# Nanobody against the phage head closure protein: interface notes

## The target and its site

The target is the phage head closure protein from Staphylococcus, possibly a single domain of it. Proteins of this family sit where a phage's head joins its tail. The binder is a nanobody, a single antibody domain that reaches its target with three loops: CDR1, CDR2 and CDR3. Residues of both chains are numbered sequentially along the sequences shown.

Target sequence: MAYHFNTRVEIIGERQSEDSFLPDEVEEYSVAKPWADIRTIKGSEYYEANVTANKIPMRFIIRYREGITTKQKVKYKGDLYNIESVQNDNAMNQTLTLYAVSVK

Starting binder sequence: QVQLAETGGGLVQPGGARTLSCAASESIIGNSVAGWYRQAPGKPRELVAEIDALGSTTYGDSLKGRFTISRDNAANTVNLQMNNLAPEDTALYYCNASPYRRGRTYNYWGQGTQVTVSS

Backbone model:
Amino acid sequence: MAYHFNTRVEIIGERQSEDSFLPDEVEEYSVAKPWADIRTIKGSEYYEANVTANKIPMRFIIRYREGITTKQKVKYKGDLYNIESVQNDNAMNQTLTLYAVSVK
Amino acid sequence: QVQLAETGGGLVQPGGARTLSCAASESIIGNSVAGWYRQAPGKPRELVAEIDALGSTTYGDSLKGRFTISRDNAANTVNLQMNNLAPEDTALYYCNASPYRRGRTYNYWGQGTQVTVSS
């Protein structure tokens, strides 16, 4: 219902390395540090689909912004989460919901 | 070790303007959330402005729209334009940058530059 954007998270992206002579070498960088409402997903649907129990699904709800993609990760409390989808909630440009799954 | 160097501080009259500049010793400003904080004597340090790698900006609540942050990736600097300065803006201004490298988030601070607004 109401969002509480009370936890800062870091969005990690990749880009081609400027210091590399190899054109396919990439480096990670800090894209943004938005404030998020963080919600765990209770896992009955994910539990049935997940044959390994080591992946933790999370929702990171942030204020709307451009430039957040599924090629990026969320860093939260030292852990990385792969962004699986980015939803513009109700298509109203007010909030984004980042559906993410732990990397390890 | 990355170093951040602030310039542009000094004495200014009320209503005046100043531009602070922060230069990084390595090319990190375009890869990080970078910005400016300030601390007046006897007060906690507070956010002045920050800018992320996508160019989105955030300003402290007390600034009344008088300050503008910008980034120059070619010069590897983050700059703060301060307009209509008042005595309440007197503080030590610190540059901060937080790049992510090799699986770690770093947190670099400059030593600060003093801005003094005197009537």
């Amino acid at each position: 219902m109401a969002y509480h954007f009370n936890t800062r998270v870091e969005i990690i992206g990749e880009r081609q390395s400027e210091d590399s002579f190899l054109p396919d070498e990439v480096e990670e960088y800090s894209v943004a540090k938005p404030w998020a409402d963080i919600r765990t997903i209770k896992g009955s649907e994910y539990y049935e689909a997940n044959v390994t129990a080591n992946k933790i699904p999370m929702r990171f709800i942030i204020r709307y912004r451009e430039g957040i993609t599924t090629k990026q990760k969320v860093k939260y409390k030292g852990d990385l989460y792969n962004i699986e989808s980015v939803q513009n909630d109700n298509a109203m440009n007010q909030t984004l919901t980042l559906y993410a799954v732990s990397v390890k | 070790q990355v170093q951040l160097a602030e310039t542009g501080g000094g004495l200014v009259q009320p209503g005046g303007a100043r531009t602070l500049s922060c230069a990084a010793s390595e090319s990190i400003i375009g890869n990080s959330v970078a910005g400016w904080y300030r601390q007046a004597p006897g007060k906690p340090r507070e956010l002045v402005a920050e800018i992320d790698a996508l160019g989105s900006t955030t300003y402290g609540d007390s600034l009344k729209g008088r300050f503008t942050i910008s980034r120059d990736n070619a010069a590897n600097t983050v700059n703060l334009q301060m307009n209509n300065l008042a005595p309440e803006d007197t503080a030590l201004y610190y540059c901060n940058a937080s790049p992510y490298r090799r699986g770690r988030t770093y947190n670099y601070w400059g030593q600060g530059t003093q801005v003094t607004v005197s009537s």

The site centres on a target strand running from Glu27 to Lys33. Around it lie Arg8, Glu10, Ile12, Arg15 and Lys75 on other strands, and a loop from Tyr64 to Ile68. It mixes greasy patches with many charges, and most of the basic ones come from arginine and lysine.

In the starting model, binder residues Asn31 (CDR1) and Ala53 (CDR2) pair backbone to backbone with target Ser30 and Val31. Binder Glu50 and Asp52 form salt bridges with target Arg8 and Arg65. Binder Leu54 lies against Val31 and Gly67, and binder Tyr100, in CDR3, covers a patch from Glu10 to Lys75.

All structures and effects here are computed: each effect is a model's estimate of the interface, and no experiment has confirmed any of them. Each mutant is built on the running best and compared with it.

## CDR3 base and CDR1 centre

The first mutant is Gly103Ile, in CDR3. Our calculations indicate that Gly103Ile strongly disfavors complex formation with the target. Gly103 has only marginal contact with target Glu28 and Lys75, and the model finds no reliable placement for the isoleucine. A likely reason is size: a bulky side chain appears where there was none. The starting design remains the running best.

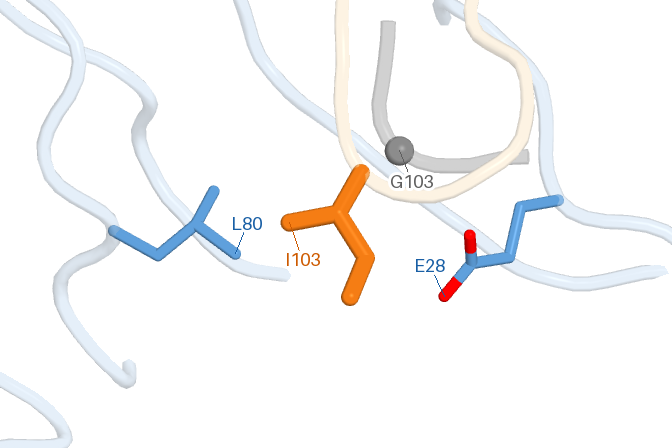
Close-up of Gly103Ile near target Glu28 and Leu80, with the old side chain in gray, the new one in orange and the target's residues in blue. In every panel, a dashed line is a polar contact in that particular model; the text follows the consensus of the predictions, so the two can differ.

The next mutant is Val33Ile + Thr105Ser, joining CDR1 and CDR3. Engagement of the target by this variant is predicted to wane badly. Yet Ile33 keeps the valine's contacts with target Ala32 and Lys33 and adds Ser30, while Ser105 keeps the hydrogen bonds to Glu10 and Lys75 and loses only the packing against Glu10. The contacts do not explain so large a drop, and the pair leaves open which mutation is responsible. The running best is unchanged.

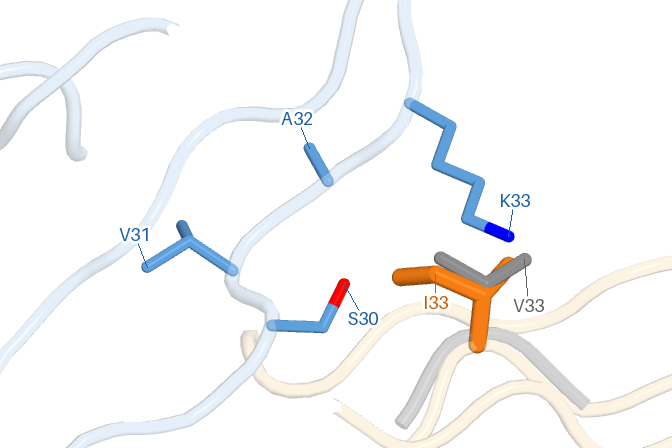
Close-up of Val33Ile near target Ser30, Val31, Ala32 and Lys33.

## CDR2 outer edge and CDR1 rim

Ser56Phe changes the outer part of CDR2. Relative to the running best, it is predicted to make the interaction with the target stronger. Ser56 only grazes target Arg65, whereas Phe56 lies firmly against it, and neighboring Leu54 now also touches Arg65 and Ile68. The gain probably comes from the broad aromatic surface covering the long arginine side chain. Ser56Phe is carried forward as part of the new running best.

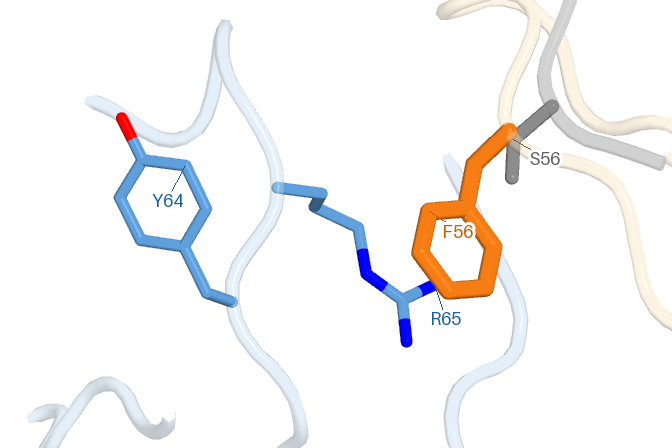
Close-up of Ser56Phe near target Tyr64 and Arg65.

Asn31Met is in CDR1. Once it is made, the binder is expected to grip the target about as tightly as the running best does. Asn31 hydrogen-bonds to target Arg15 and packs against Arg15 and Tyr29. Met31 keeps the packing, loses that hydrogen bond and pairs its backbone with Ser30. The lost and gained contacts may simply offset each other. The mutation is not carried forward.

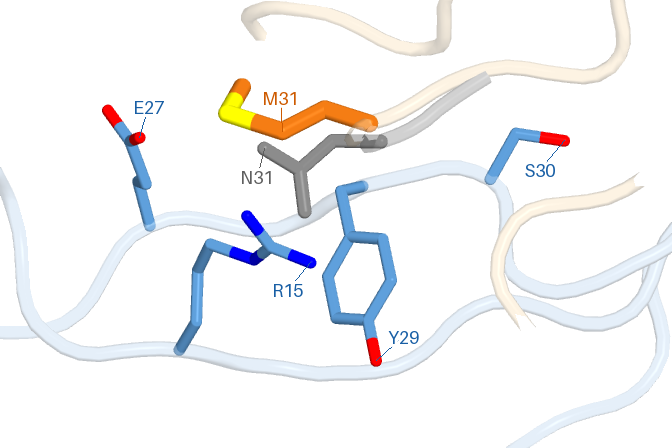
Close-up of Asn31Met near target Arg15, Glu27, Tyr29 and Ser30.

Leu54Arg + Tyr100His alters CDR2 and CDR3 together. The thing to know about this pair is that it is predicted to weaken the interaction with the target greatly. Leu54 touches Val31, Arg65, Gly67 and Ile68, and Tyr100 covers Glu10, Ile12, Glu28, Tyr29 and Ser30; neither replacement settles into a dependable position. Placing an arginine near target Arg65 brings like charges together, which may contribute, but the two effects cannot be separated. The running best stays.

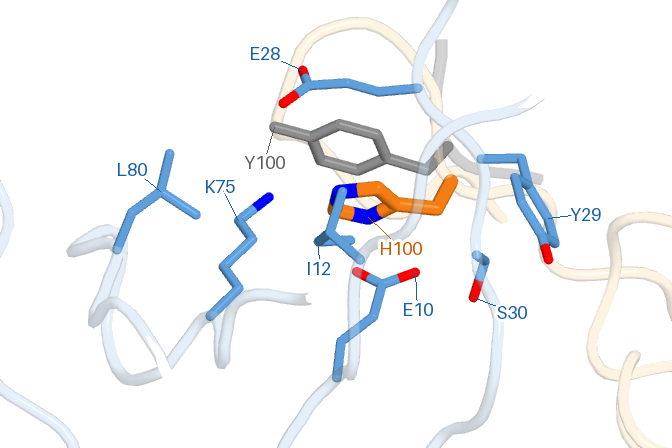
Close-up of Tyr100His, with the variant laid onto the earlier design's pose, near target Glu10, Ile12, Glu28, Tyr29, Ser30, Lys75 and Leu80.

Val33Tyr returns to the middle of CDR1. Our calculations indicate that it is neutral toward complex formation with the target. Val33 packs against target Ala32 and Lys33; Tyr33 keeps only Lys33, and binder Asn31 loses its contact with Tyr29. The ring may make up for this by covering more of the lysine's long chain. The running best keeps its valine.

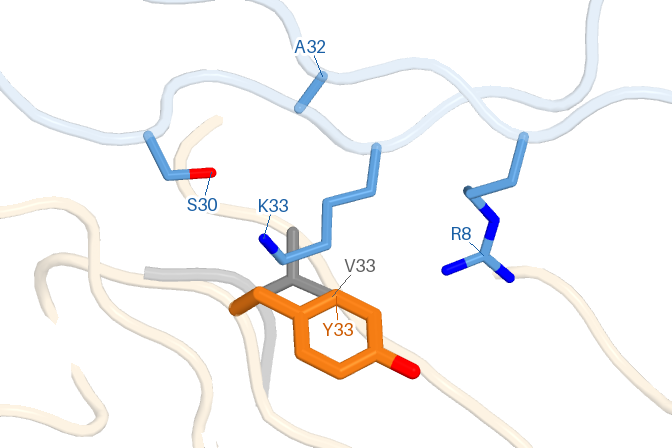
Close-up of Val33Tyr near target Arg8, Ser30, Ala32 and Lys33.

## Around target Lys33 and Arg65

Ser98Phe is at the start of CDR3. Engagement of the target by this variant is predicted to wane. Ser98 both hydrogen-bonds to and packs against target Lys33, while Phe98 only packs there. Binder Thr105 also loses its hydrogen bond to Lys75. The likely cost is polarity, since phenylalanine's side chain cannot replace the serine's hydrogen bond. The mutation is dropped.

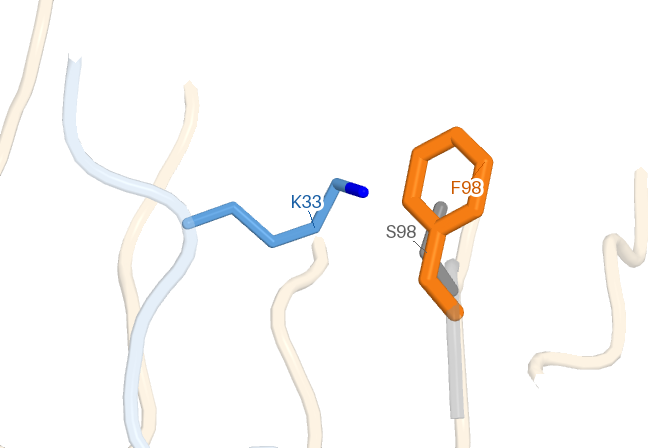
Close-up of Ser98Phe near target Lys33.

Phe56Lys revisits the CDR2 edge. Relative to the running best, it is predicted to make the interaction with the target neither stronger nor weaker. Lys56 still packs on Arg65 despite the like charge, perhaps because its long carbon chain provides enough surface. Leu54 loses its contacts with Arg65 and Ile68, while Asn31 gains backbone pairing with Ser30. Phe56 stays in the running best.

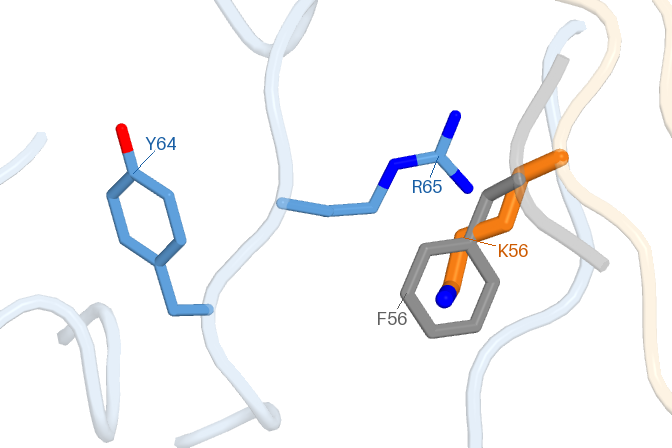
Close-up of Phe56Lys near target Tyr64 and Arg65.

Val33Pro + Phe56Gly changes CDR1 and CDR2 at once. Once both are made, the binder is predicted to grip the target far more loosely than the running best does. Pro33 touches Ser30 and Lys33 but no longer Ala32. Gly56 has no lasting contact, and Leu54 again loses Arg65 and Ile68. Glycine's lack of a side chain leaves Arg65 less covered, a plausible part of the loss, though proline's share is unknown. Neither mutation is kept.

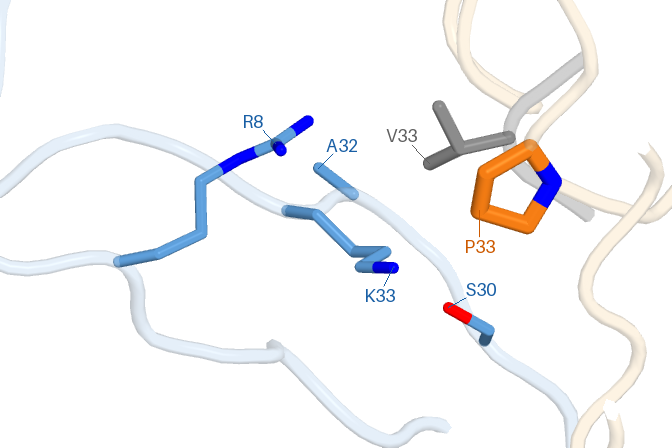
Close-up of Val33Pro near target Arg8, Ser30, Ala32 and Lys33.

## The Tyr100 patch and Leu54

Tyr100Val tests the large CDR3 side chain. The thing to know about it is that it is predicted to weaken the interaction with the target. Tyr100 spans Glu10, Ile12, Glu28, Tyr29 and Ser30; Val100 reaches only Ile12, Tyr29 and Ser30. New backbone hydrogen bonds appear, from Asn31 to Ser30 and from Gly103 to Glu28 and Lys75, but Asn31 no longer packs on Arg15 and Thr105 loses its hydrogen bond to Lys75. Valine is probably too small to cover the patch. Tyrosine stays.

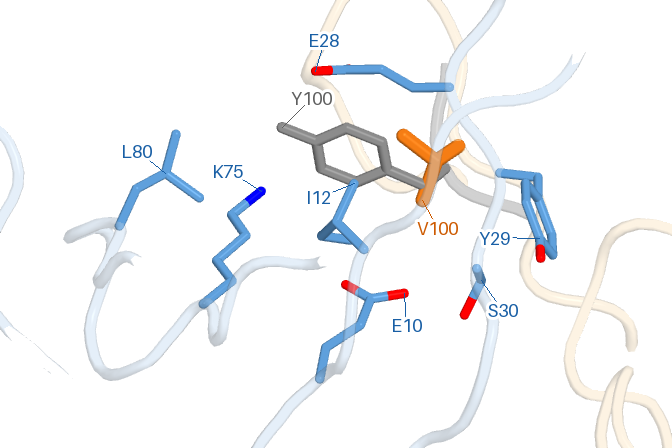
Close-up of Tyr100Val near target Glu10, Ile12, Glu28, Tyr29, Ser30, Lys75 and Leu80.

Ser98Arg + Tyr100Asn changes two CDR3 positions. Our calculations indicate that the pair strongly disfavors complex formation with the target. The model gives neither new side chain a trustworthy position, so the contacts of Ser98 with Lys33 and those of Tyr100 with its patch can no longer be relied on. Arginine near Lys33 adds like charge, and asparagine lacks the aromatic ring; either could matter, and the pair does not say which. The running best is unchanged.

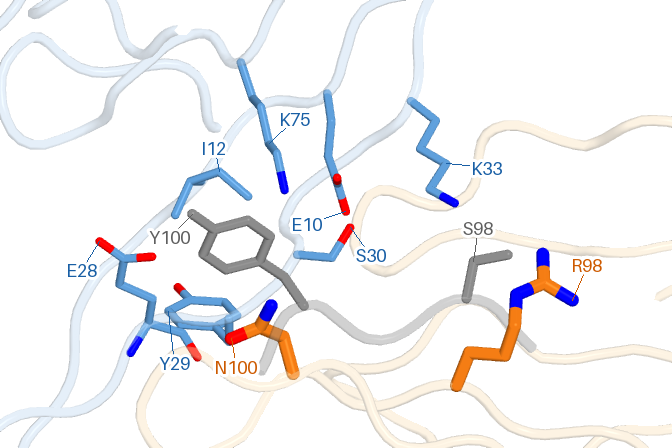
Close-up of Tyr100Asn + Ser98Arg near target Glu10, Ile12, Glu28, Tyr29, Ser30, Lys33 and Lys75.

Leu54Met is a conservative swap in CDR2. Engagement of the target by this variant is nevertheless predicted to wane sharply. Met54 keeps Val31 and Gly67 but loses Arg65 and Ile68, and Asn31 loses its packing on Arg15. The poorer fit may contribute, but Phe56Lys costs Leu54 the same two contacts without a predicted penalty, so the contacts explain this result only in part. Leucine stays.

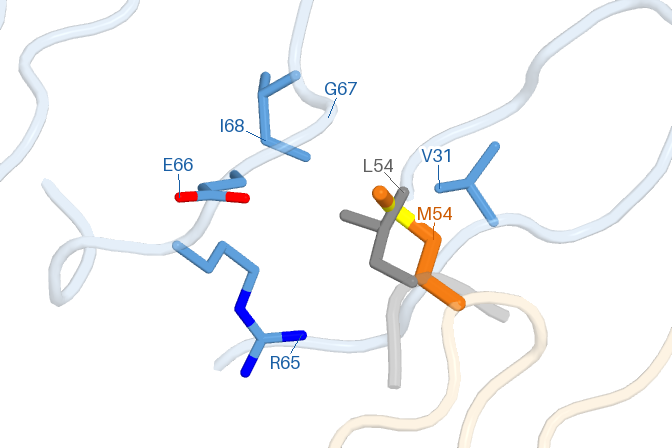
Close-up of Leu54Met near target Val31, Arg65, Glu66, Gly67 and Ile68.

Tyr100Gln changes the CDR3 tyrosine alone. Relative to the running best, it is predicted to make the interaction with the target much weaker. The model cannot place Gln100 with any assurance, so none of the tyrosine's contacts is secure. Glutamine is polar and has no ring, which probably suits this partly greasy patch poorly. The mutation is not carried forward.

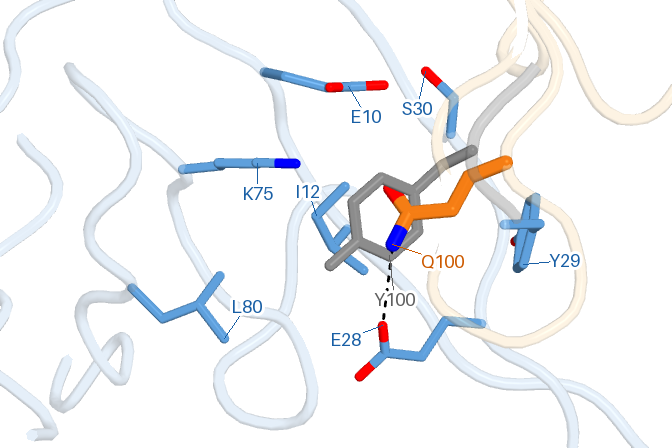
Close-up of Tyr100Gln near target Glu10, Ile12, Glu28, Tyr29, Ser30, Lys75 and Leu80.

## From the CDR1–CDR2 centre to the rims

Val33Asn + Asp52Ala changes two central positions. Once both are made, the binder is predicted to grip the target far more loosely than the running best does. Val33 packs on Ala32 and Lys33; Asp52 touches Ala32 and forms a salt bridge with Arg65. Neither replacement has a dependable placement. Alanine has no charge to offer Arg65, a likely part of the loss, but the contribution of Asn33 is not isolated. The running best stays.

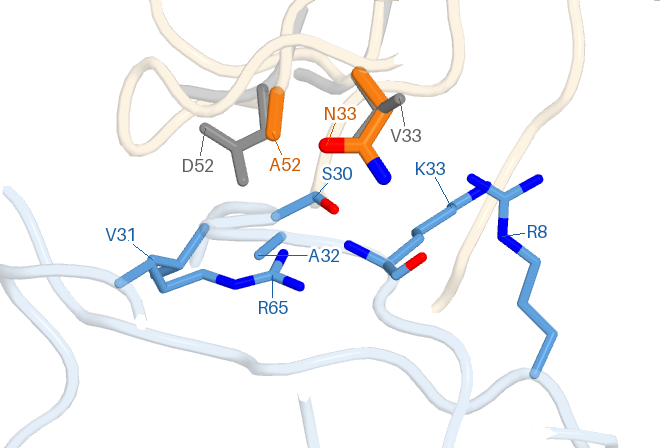
Close-up of Val33Asn + Asp52Ala, with the variant laid onto the earlier design's pose, near target Arg8, Ser30, Val31, Ala32, Lys33 and Arg65.

Arg104Ala + Thr105Ser sits in CDR3. The thing to know about this pair is that it is predicted to leave the interaction with the target alone. Position 104 has no steady contact before or after. Ser105 keeps the hydrogen bonds to Glu10 and Lys75 and loses the packing on Glu10, so the shared hydroxyl group probably does most of the work. This hints that Val33Ile causes most of the earlier loss with Thr105Ser, though the backgrounds differ. Neither mutation is kept.

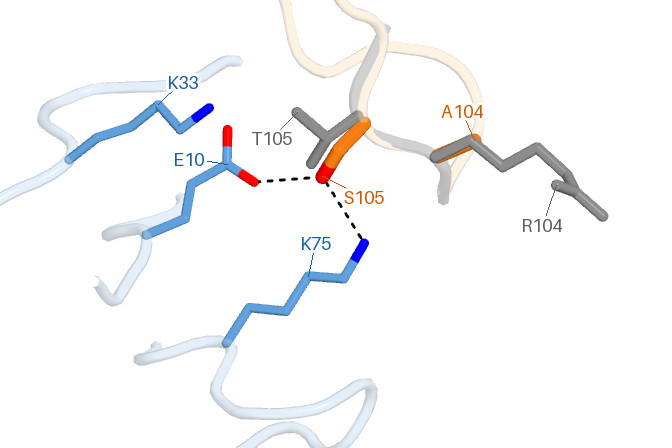
Close-up of Thr105Ser + Arg104Ala near target Glu10, Lys33 and Lys75.

Asn31Leu + Thr58Glu joins CDR1 and CDR2. Our calculations indicate that the pair favors complex formation with the target. Leu31 gives up the asparagine's contacts with Arg15, packs on Glu27 and Tyr29, and pairs its backbone with Ser30; the backbone of binder Gly30 now hydrogen-bonds to Arg15. Glu58, where threonine has no steady contact, just reaches Trp35. Leucine's greasy surface against Tyr29 may help, but the pair does not show which mutation matters. Both are carried forward, alongside Phe56.

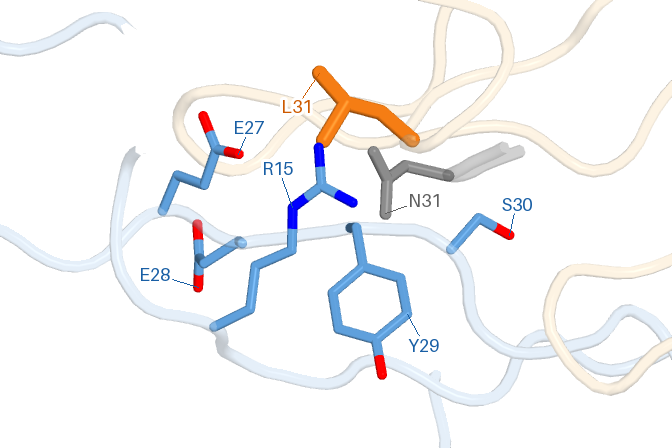
Close-up of Asn31Leu near target Arg15, Glu27, Glu28, Tyr29 and Ser30.

Ile29Val + Ser98Phe combines CDR1 with the start of CDR3. Engagement of the target by this variant is predicted to wane. Val29 gains a backbone hydrogen bond to Arg15, while Phe98 packs on Lys33 in place of the serine's hydrogen bond. Ser98Phe alone also has a predicted cost, so the same loss of polarity is a reasonable suspect. The running best is unchanged.

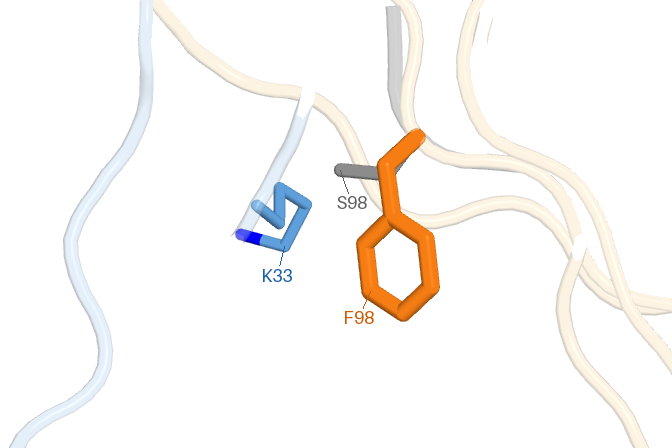
Close-up of Ser98Phe near target Lys33.

Ala53Arg is in CDR2, beside the paired strand. Relative to the running best, it is predicted to make the interaction with the target much weaker. Arg53 keeps the packing on Tyr29 and Val31 and the backbone pairing with Val31, but it brings a positive charge close to target Arg15, and Gly30 loses its hydrogen bond there. Repulsion between like charges is the likely reason. Alanine stays.

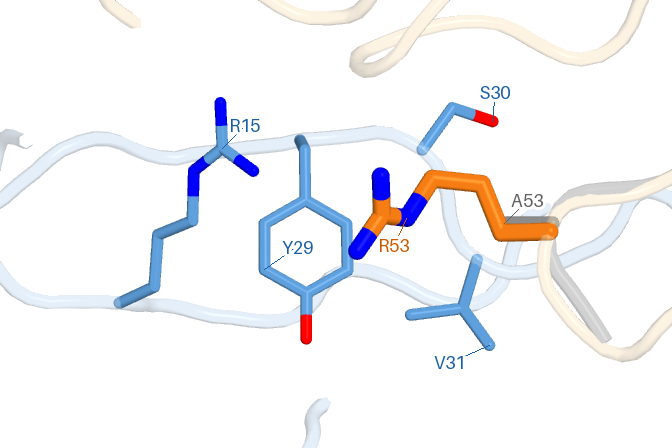
Close-up of Ala53Arg near target Arg15, Tyr29, Ser30 and Val31.

The overall best is therefore the starting design with Ser56Phe, Asn31Leu and Thr58Glu. It is predicted to bind far better than the start, with moderate confidence in its modelled interface.

Final binder sequence: QVQLAETGGGLVQPGGARTLSCAASESIIGLSVAGWYRQAPGKPRELVAEIDALGFTEYGDSLKGRFTISRDNAANTVNLQMNNLAPEDTALYYCNASPYRRGRTYNYWGQGTQVTVSS

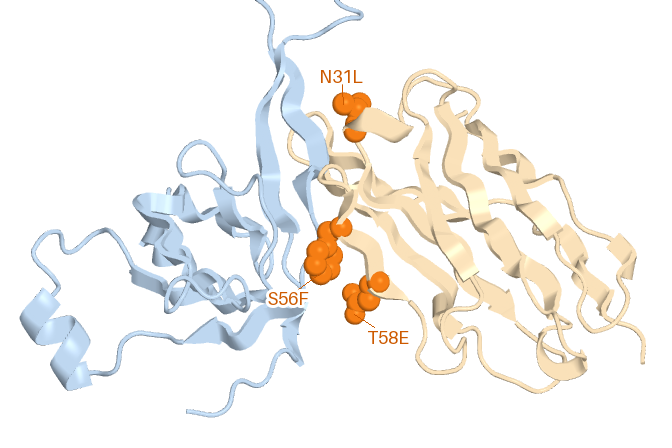
The whole final complex, with the target in pale blue, the binder in pale orange and the side chains that differ from the start as orange spheres.

## What this target wants from a binder

The predictions favor a large aromatic side chain at binder position 100, over Ile12, Glu28, Tyr29 and Ser30. Tyrosine outranks valine and glutamine on their own, and histidine and asparagine within pairs. Position 54 favors leucine: even methionine carries a large predicted cost.

Over Arg65, position 56 wants reach. Phenylalanine is predicted to beat serine, and lysine does about as well as phenylalanine; glycine appears only in a pair that fares badly. Acidic Glu50 and Asp52 suit Arg8 and Arg65, although Glu50 is never varied and Asp52 only alongside another mutation.

Near Lys33, a small polar serine at position 98 is favored over phenylalanine. Position 33 accepts valine or tyrosine; isoleucine, proline and asparagine occur only in losing pairs. At position 105, a hydroxyl group that can hydrogen-bond to Glu10 and Lys75 seems to be what counts. Position 31 tolerates asparagine or methionine, and leucine is promising, though its gain is shared with Glu58.

The predictions advise against bulk at Gly103 and a positive charge at position 53, near Arg15. Like charge is not always costly, as Lys56 beside Arg65 shows, so its effect has to be judged position by position.